# Minibinder design against a Verrucomicrobiota phage major capsid protein

Target, a phage major capsid protein (possibly a single domain): MNPNTLKQIEKDIAALAKTLFKQFAKQAEADGKAFLETTKAQTEEWLQELAAGEISEKNFESLVRGERDLAEMTALKQAGLAQVSIDTFTRGVIDIIVNAALAAI

Starting binder: SEEKLKEVADKMREIIEENKNNVAEALAELMELIIREYGSDGLEAYGEAIEKAAEKKGEDDFEKVIEELAENLEELVEFFLELLELIAEKEQ

All structures and binding effects here are inferred by computation; none has been measured.

## I35->Y + D60->Y

Binder I35, in helix 2, packs against target D95 and I96, while loop residue D60 grazes target K22. The mutant is predicted to weaken binding greatly and has no reliable pose. Tyrosine may be too bulky at position 35, though the swaps are not tested separately. The starting design remains the parent sequence.

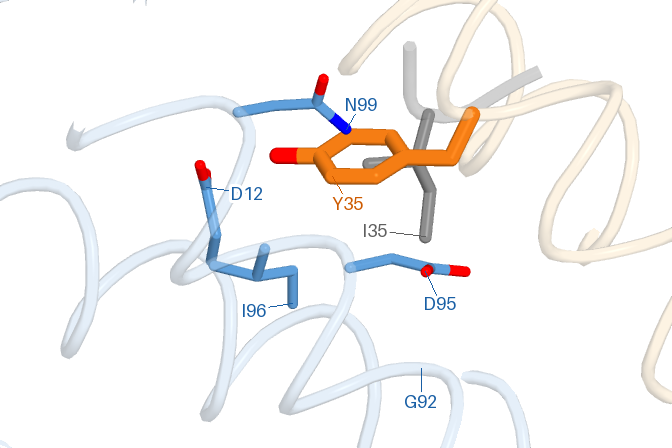
I35->Y near target G92, D95 and I96, with the old side chain gray, the new one orange and target residues blue. Dashes in these pictures mark polar contacts in a single prediction; the text goes by what most predictions agree on, which may be fewer bonds.

## R36->V + Y46->R

Binder R36 forms a salt bridge with target E61, and Y46, in helix 3, rests on target T19. The calculation strongly disfavors this pair and cannot place it with confidence, so it is dropped. Losing the bridge or replacing a packing ring with a charge could each be costly.

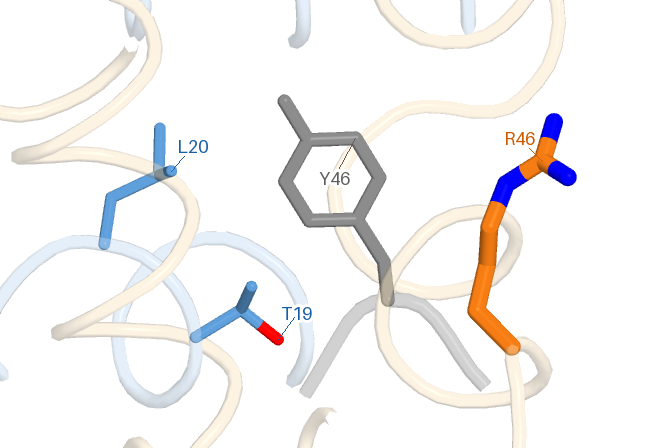
Y46->R, laid onto the parent's pose, with target T19 and L20.

## L43->I + Y46->F

In binder helix 3, L43 packs against target D12, L16 and I96, and Y46 against T19. These swaps are predicted to strengthen binding, and the mutant becomes the parent sequence. I43 adds target A15 to its contacts, and F46 adds L20. Both changes plausibly improve the fit to this largely nonpolar face of the target helix.

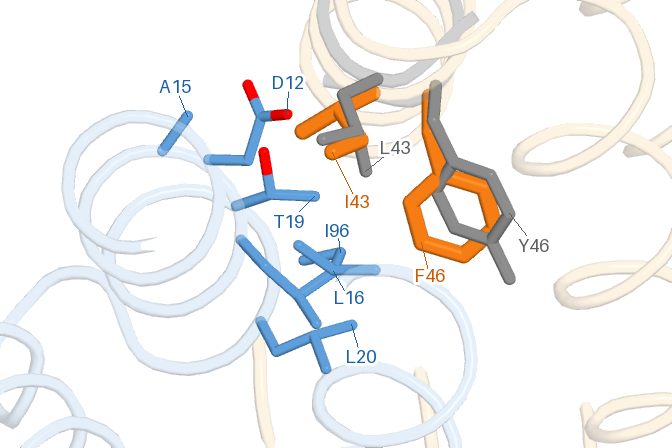
L43->I + Y46->F with target D12, A15, L16, T19, L20 and I96.

## E67->Q

Binder E67, in helix 4, lies against target A82. The swap is predicted to weaken binding and is not kept. Q67 still touches A82, and binder E32 and R36 even gain salt bridges to target R91 and D95. The contacts do not explain the loss.

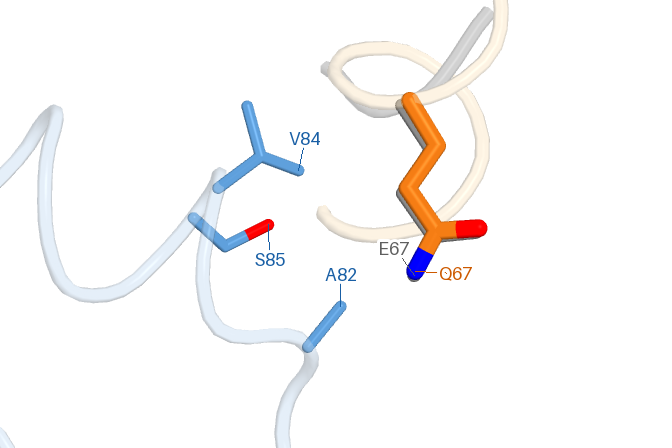
E67->Q with target A82, V84 and S85.

## D60->S + E63->V

Binder D60 brushes target K22, and E63, in helix 4, packs on target L81. This mutant is heavily disfavored by the calculation and discarded. S60 stays marginal and V63 adds target F21, but binder R36 loses its bridge to target E61 and F46 leaves target T19. Those losses may outweigh the added packing.

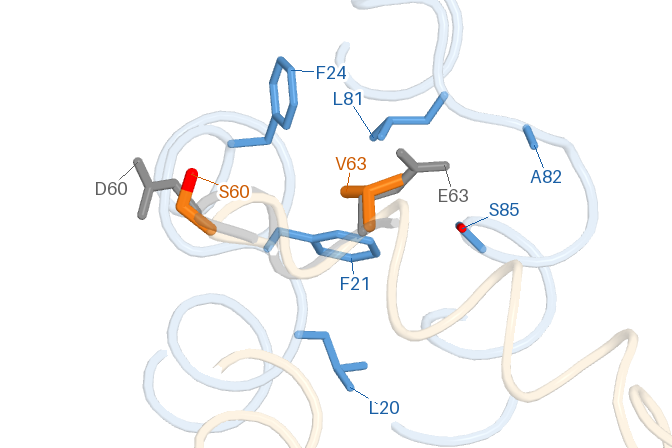
D60->S + E63->V with target L20, F21, L81 and S85.

## F62->Y

Binder F62, in helix 4, packs on target K22. The calculation favors tyrosine here, making this the new parent sequence. Y62 has the same partner, so the contacts offer no clear reason. A ring with a polar tip may simply suit a site beside a lysine.

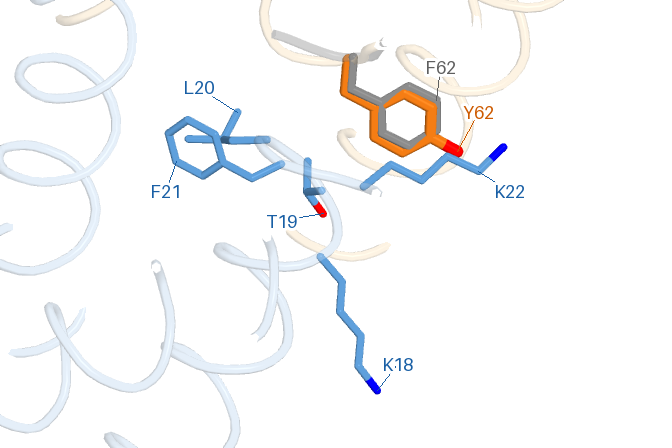
F62->Y with target T19, L20, F21 and K22.

## I35->A + F46->Y

Binder I35 contacts target D95 and I96, and F46 covers target T19 and L20. The pair is predicted to weaken binding sharply, yields no dependable pose and is set aside. Since the starting design docks with Y46, the likelier cause is a gap left by the small alanine.

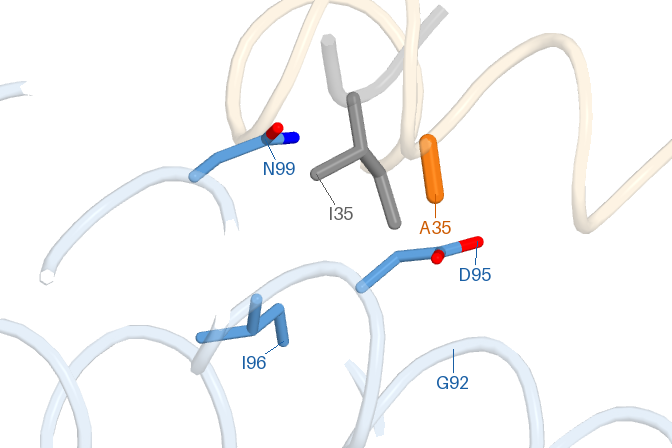
I35->A with target G92, D95, I96 and N99.

## A28->T + D61->W

Binder A28, in helix 2, touches target R91, and loop residue D61 hydrogen-bonds to target Q23. The calculation disfavors the mutant by a wide margin, leaving the parent sequence unchanged. T28 still meets R91, while W61 trades the hydrogen bond for packing on target Q23 and F24. That trade, or a hydroxyl at position 28, may be responsible.

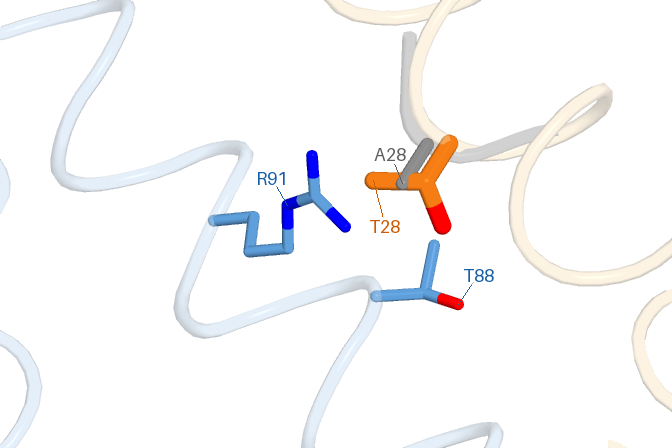
A28->T with target T88 and R91.

## E25->Q + E32->P + R36->G + E67->F

Binder E25, E32 and R36 form salt bridges with target R91, R65 and E61, respectively, and E67 packs on target A82 and V84. Together the swaps are predicted to weaken binding severely, with no credible pose, and none is kept. The charges behind those bridges are gone, and proline and glycine probably destabilize helix 2 as well.

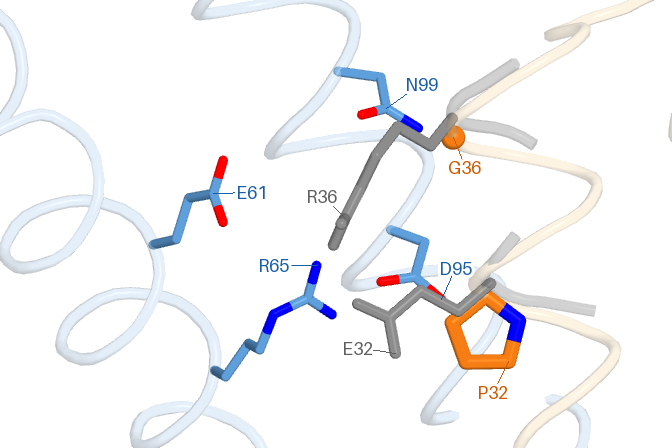
E32->P + R36->G with target E61, R65, D95 and N99.

## L27->E + I66->A

Binder L27, in helix 2, only skims target T88, while I66, in helix 4, packs on target L20. The mutant is strongly disfavored by the calculation and goes no further. Neither new residue holds a steady target contact, and binder I43, D61 and E67 lose target L16, Q23 and A82. Alanine is probably too short to reach L20, and a charge at position 27 may disturb the binder's own packing.

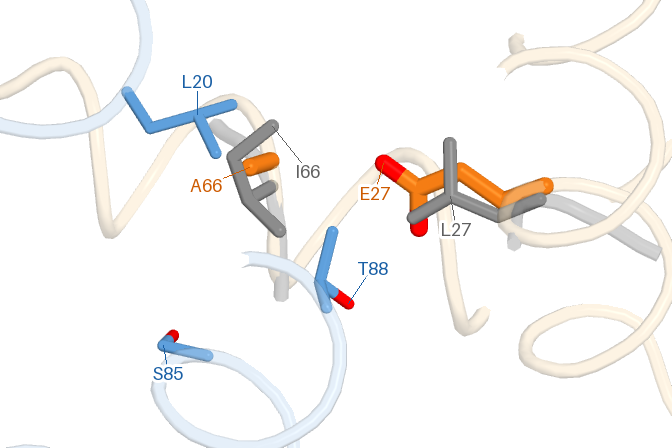
L27->E + I66->A with target L20, S85 and T88.

## Y62->I

Binder Y62 rests against target K22. Isoleucine is predicted to weaken binding greatly, so tyrosine stays. I62 has no lasting target contact and the pose shifts, pulling binder F46 off target T19 and L20 and breaking the hydrogen bond from S40 to target Q8. A side chain branched next to the backbone apparently cannot replace the ring here.

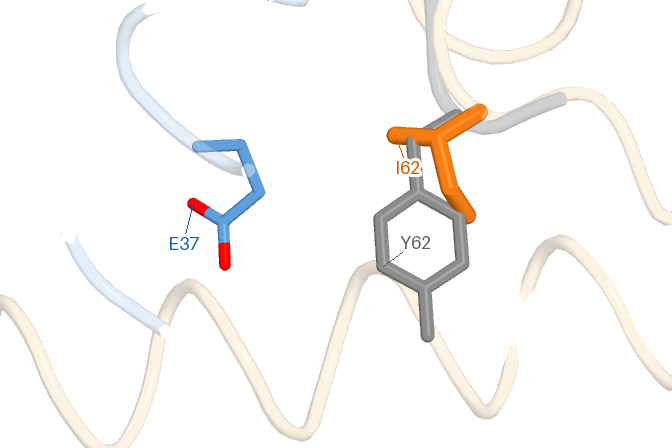
Y62->I, with the old binder laid onto the new pose and target E37 drawn.

## I43->M + I50->Q

Binder I43 packs on target D12, A15, L16 and I96, while I50, further along helix 3, barely reaches target T19. Predicted binding is essentially unchanged, and the parent sequence is retained. M43 gives up I96 but makes a backbone hydrogen bond with T19, Q50 bonds to the backbone of target L20, and binder E51 bridges to target K22. These gains seem offset by losses, including binder S40's hydrogen bonds to target Q8 and D12.

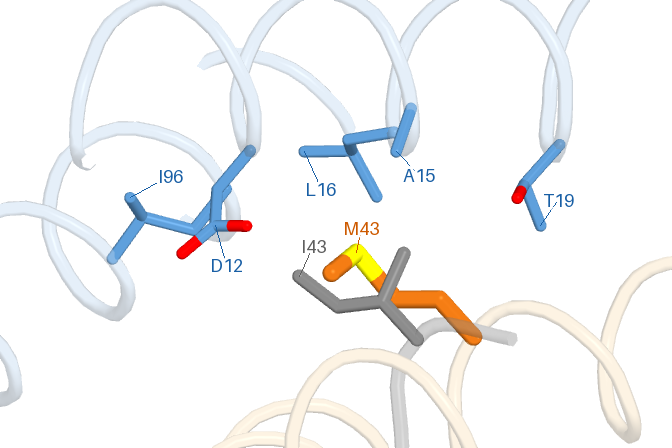
I43->M with target D12, A15, L16, T19 and I96.

## I43->L

Binder I43 sits among target D12, A15, L16 and I96. Restoring the original leucine is disfavored by the calculation, and I43 stays. L43 misses A15, while binder F46 loses target L20 and D61 loses target Q23. This lone swap suggests that isoleucine's shape contributes to the earlier gain, perhaps by seating helix 3 better.

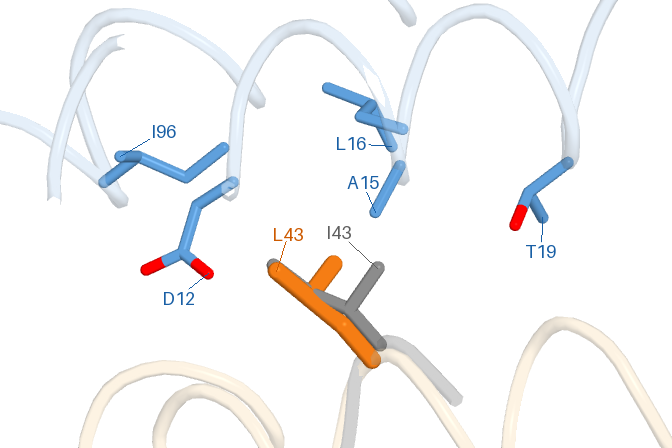
I43->L with target D12, A15, L16, T19 and I96.

## A28->I + M31->L + L33->I + E63->D

In binder helix 2, A28 touches target R91, M31 touches target T88, and L33 has no steady partner on the target. Binder E63 packs on target F21 and L81 and shares a backbone hydrogen bond with L20. The combination is predicted to strengthen binding and becomes the parent sequence.

I28 spreads across target D87, T88 and R91, L31 turns to target L16, and I33 stays off the interface. D63 keeps L81 and makes a backbone hydrogen bond with target S85. Binder I35, Y62 and I66 gain target G92, F21 and S85, although F46 loses T19. Broader packing is a plausible reason, but no single swap can be credited.

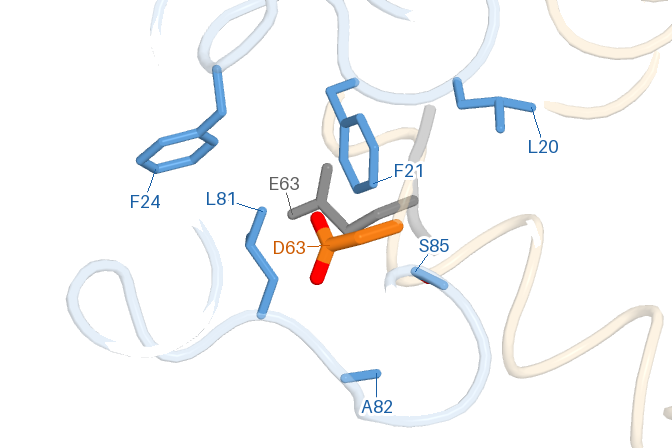
E63->D with target L20, F21, L81 and S85.

## E29->D + E32->F

Binder E29 lies at the fringe of target R91, and E32 bridges to target R65 while sitting near the like-charged D95. The calculation strongly disfavors this mutant, and it is dropped. D29 gains a bridge to R91, but F32 only packs on R65 and D95, and binder Y62 loses target F21. The new bridge probably cannot compensate for an uncharged ring in this charged patch.

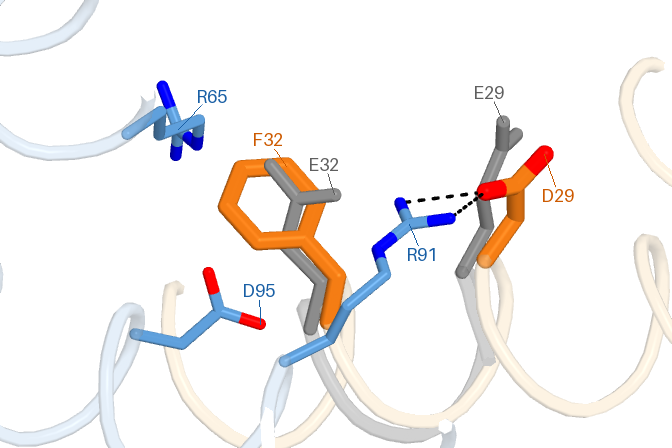
E29->D + E32->F with target R65, R91 and D95.

## Y62->D + E67->Q

Binder Y62 spans target T19, L20, F21 and K22, and E67 packs on target A82 and V84. The pair is predicted to weaken binding and is not carried forward. D62 loses T19 but hydrogen-bonds to the K22 backbone. Q67 keeps its partners, while binder A70 loses V84. Because E67->Q is also disfavored alone, the cost of D62 is uncertain.

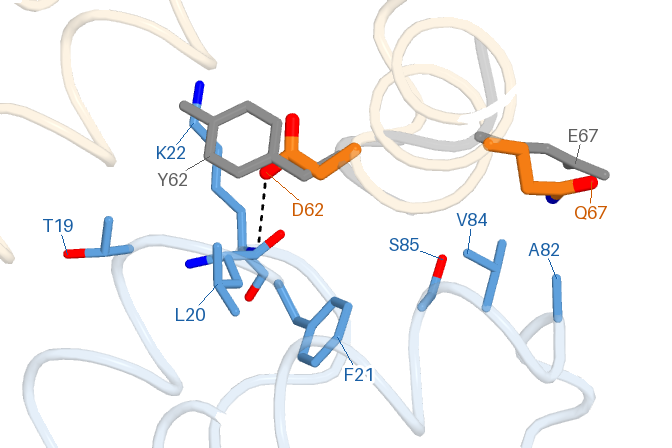
Y62->D + E67->Q with target L20, F21, K22, A82 and V84.

## R36->K + I50->F + D61->E + A70->K

Binder R36 bridges to target E61, I50 grazes target T19, D61 hydrogen-bonds to target Q23, and A70 packs on target V84. This set is heavily disfavored by the calculation and produces no trustworthy pose, so the parent sequence stands. Positions 36 and 61 keep their charges, so altered reach there or crowding from F50 and K70 may be the cause.

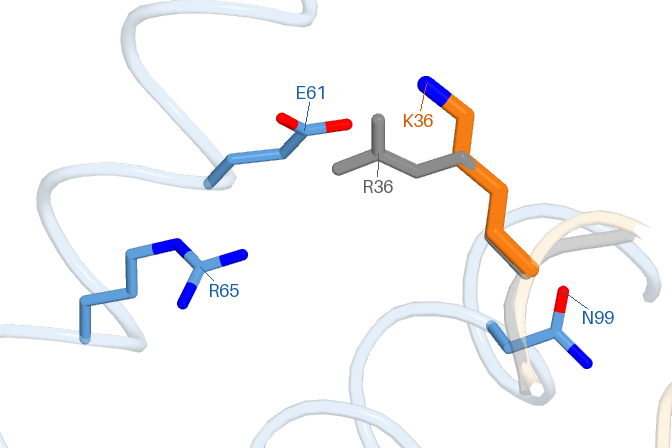
R36->K, laid onto the parent's pose, with target E61, R65 and N99.

## E32->Q + I43->A

Binder E32 pairs with target R65, and I43 packs on target D12, A15, L16 and I96. A large weakening of binding is predicted, and neither swap is kept. Q32 exchanges the salt bridge for a hydrogen bond to target R91, and A43 only brushes target L16 and T19. Binder L31 leaves L16, and S40 loses target Q8 and D12. Both the missing charge and the missing bulk could contribute.

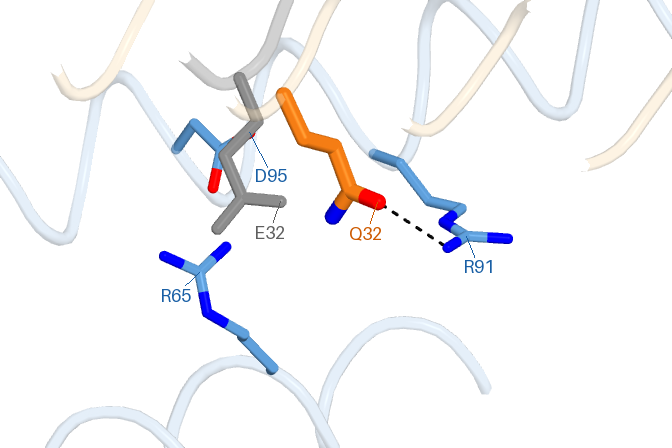
E32->Q with target R65, R91 and D95.

## What the predictions favor for this target

The best design carries A28->I + M31->L + L33->I + L43->I + Y46->F + F62->Y + E63->D. It has a confidently modelled interface and is predicted to bind far better than the starting design.

Final binder: SEEKLKEVADKMREIIEENKNNVAEALIELLEIIIREYGSDGIEAFGEAIEKAAEKKGEDDYDKVIEELAENLEELVEFFLELLELIAEKEQ

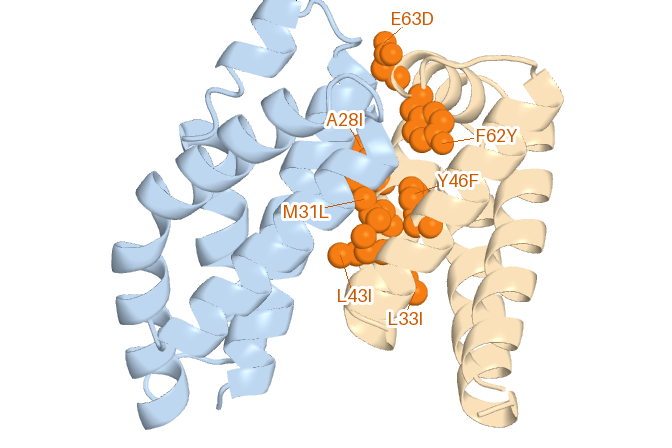
The final complex, with the target pale blue, the binder pale orange and side chains that differ from the start as orange spheres.

The predictions favor a nonpolar center, with binder L31 and I43 on target L16, F46 and I66 on target L20, I35 on target G92 and I96, and I28 across target D87, T88 and R91. Single swaps support isoleucine over leucine at binder position 43, tyrosine over phenylalanine or isoleucine at 62, beside target T19 to K22, and glutamate over glutamine at 67, by target A82 and V84.

Around this center, the favored design keeps salt bridges from binder E25, E32 and R36 to target R91, R65 and E61. Hydrogen bonds link binder S40, D61 and D63 to target Q8 and D12, Q23, and S85, respectively.

The calculation disfavors mutants that shrink binder positions 35, 43 or 66 to alanine, put tyrosine at 35, remove the charge at 32 or 36, or place proline and glycine in helix 2. These warnings come from combined swaps, so each is tentative. Extra contacts alone do not ensure a predicted gain, particularly when existing salt bridges or packing are lost.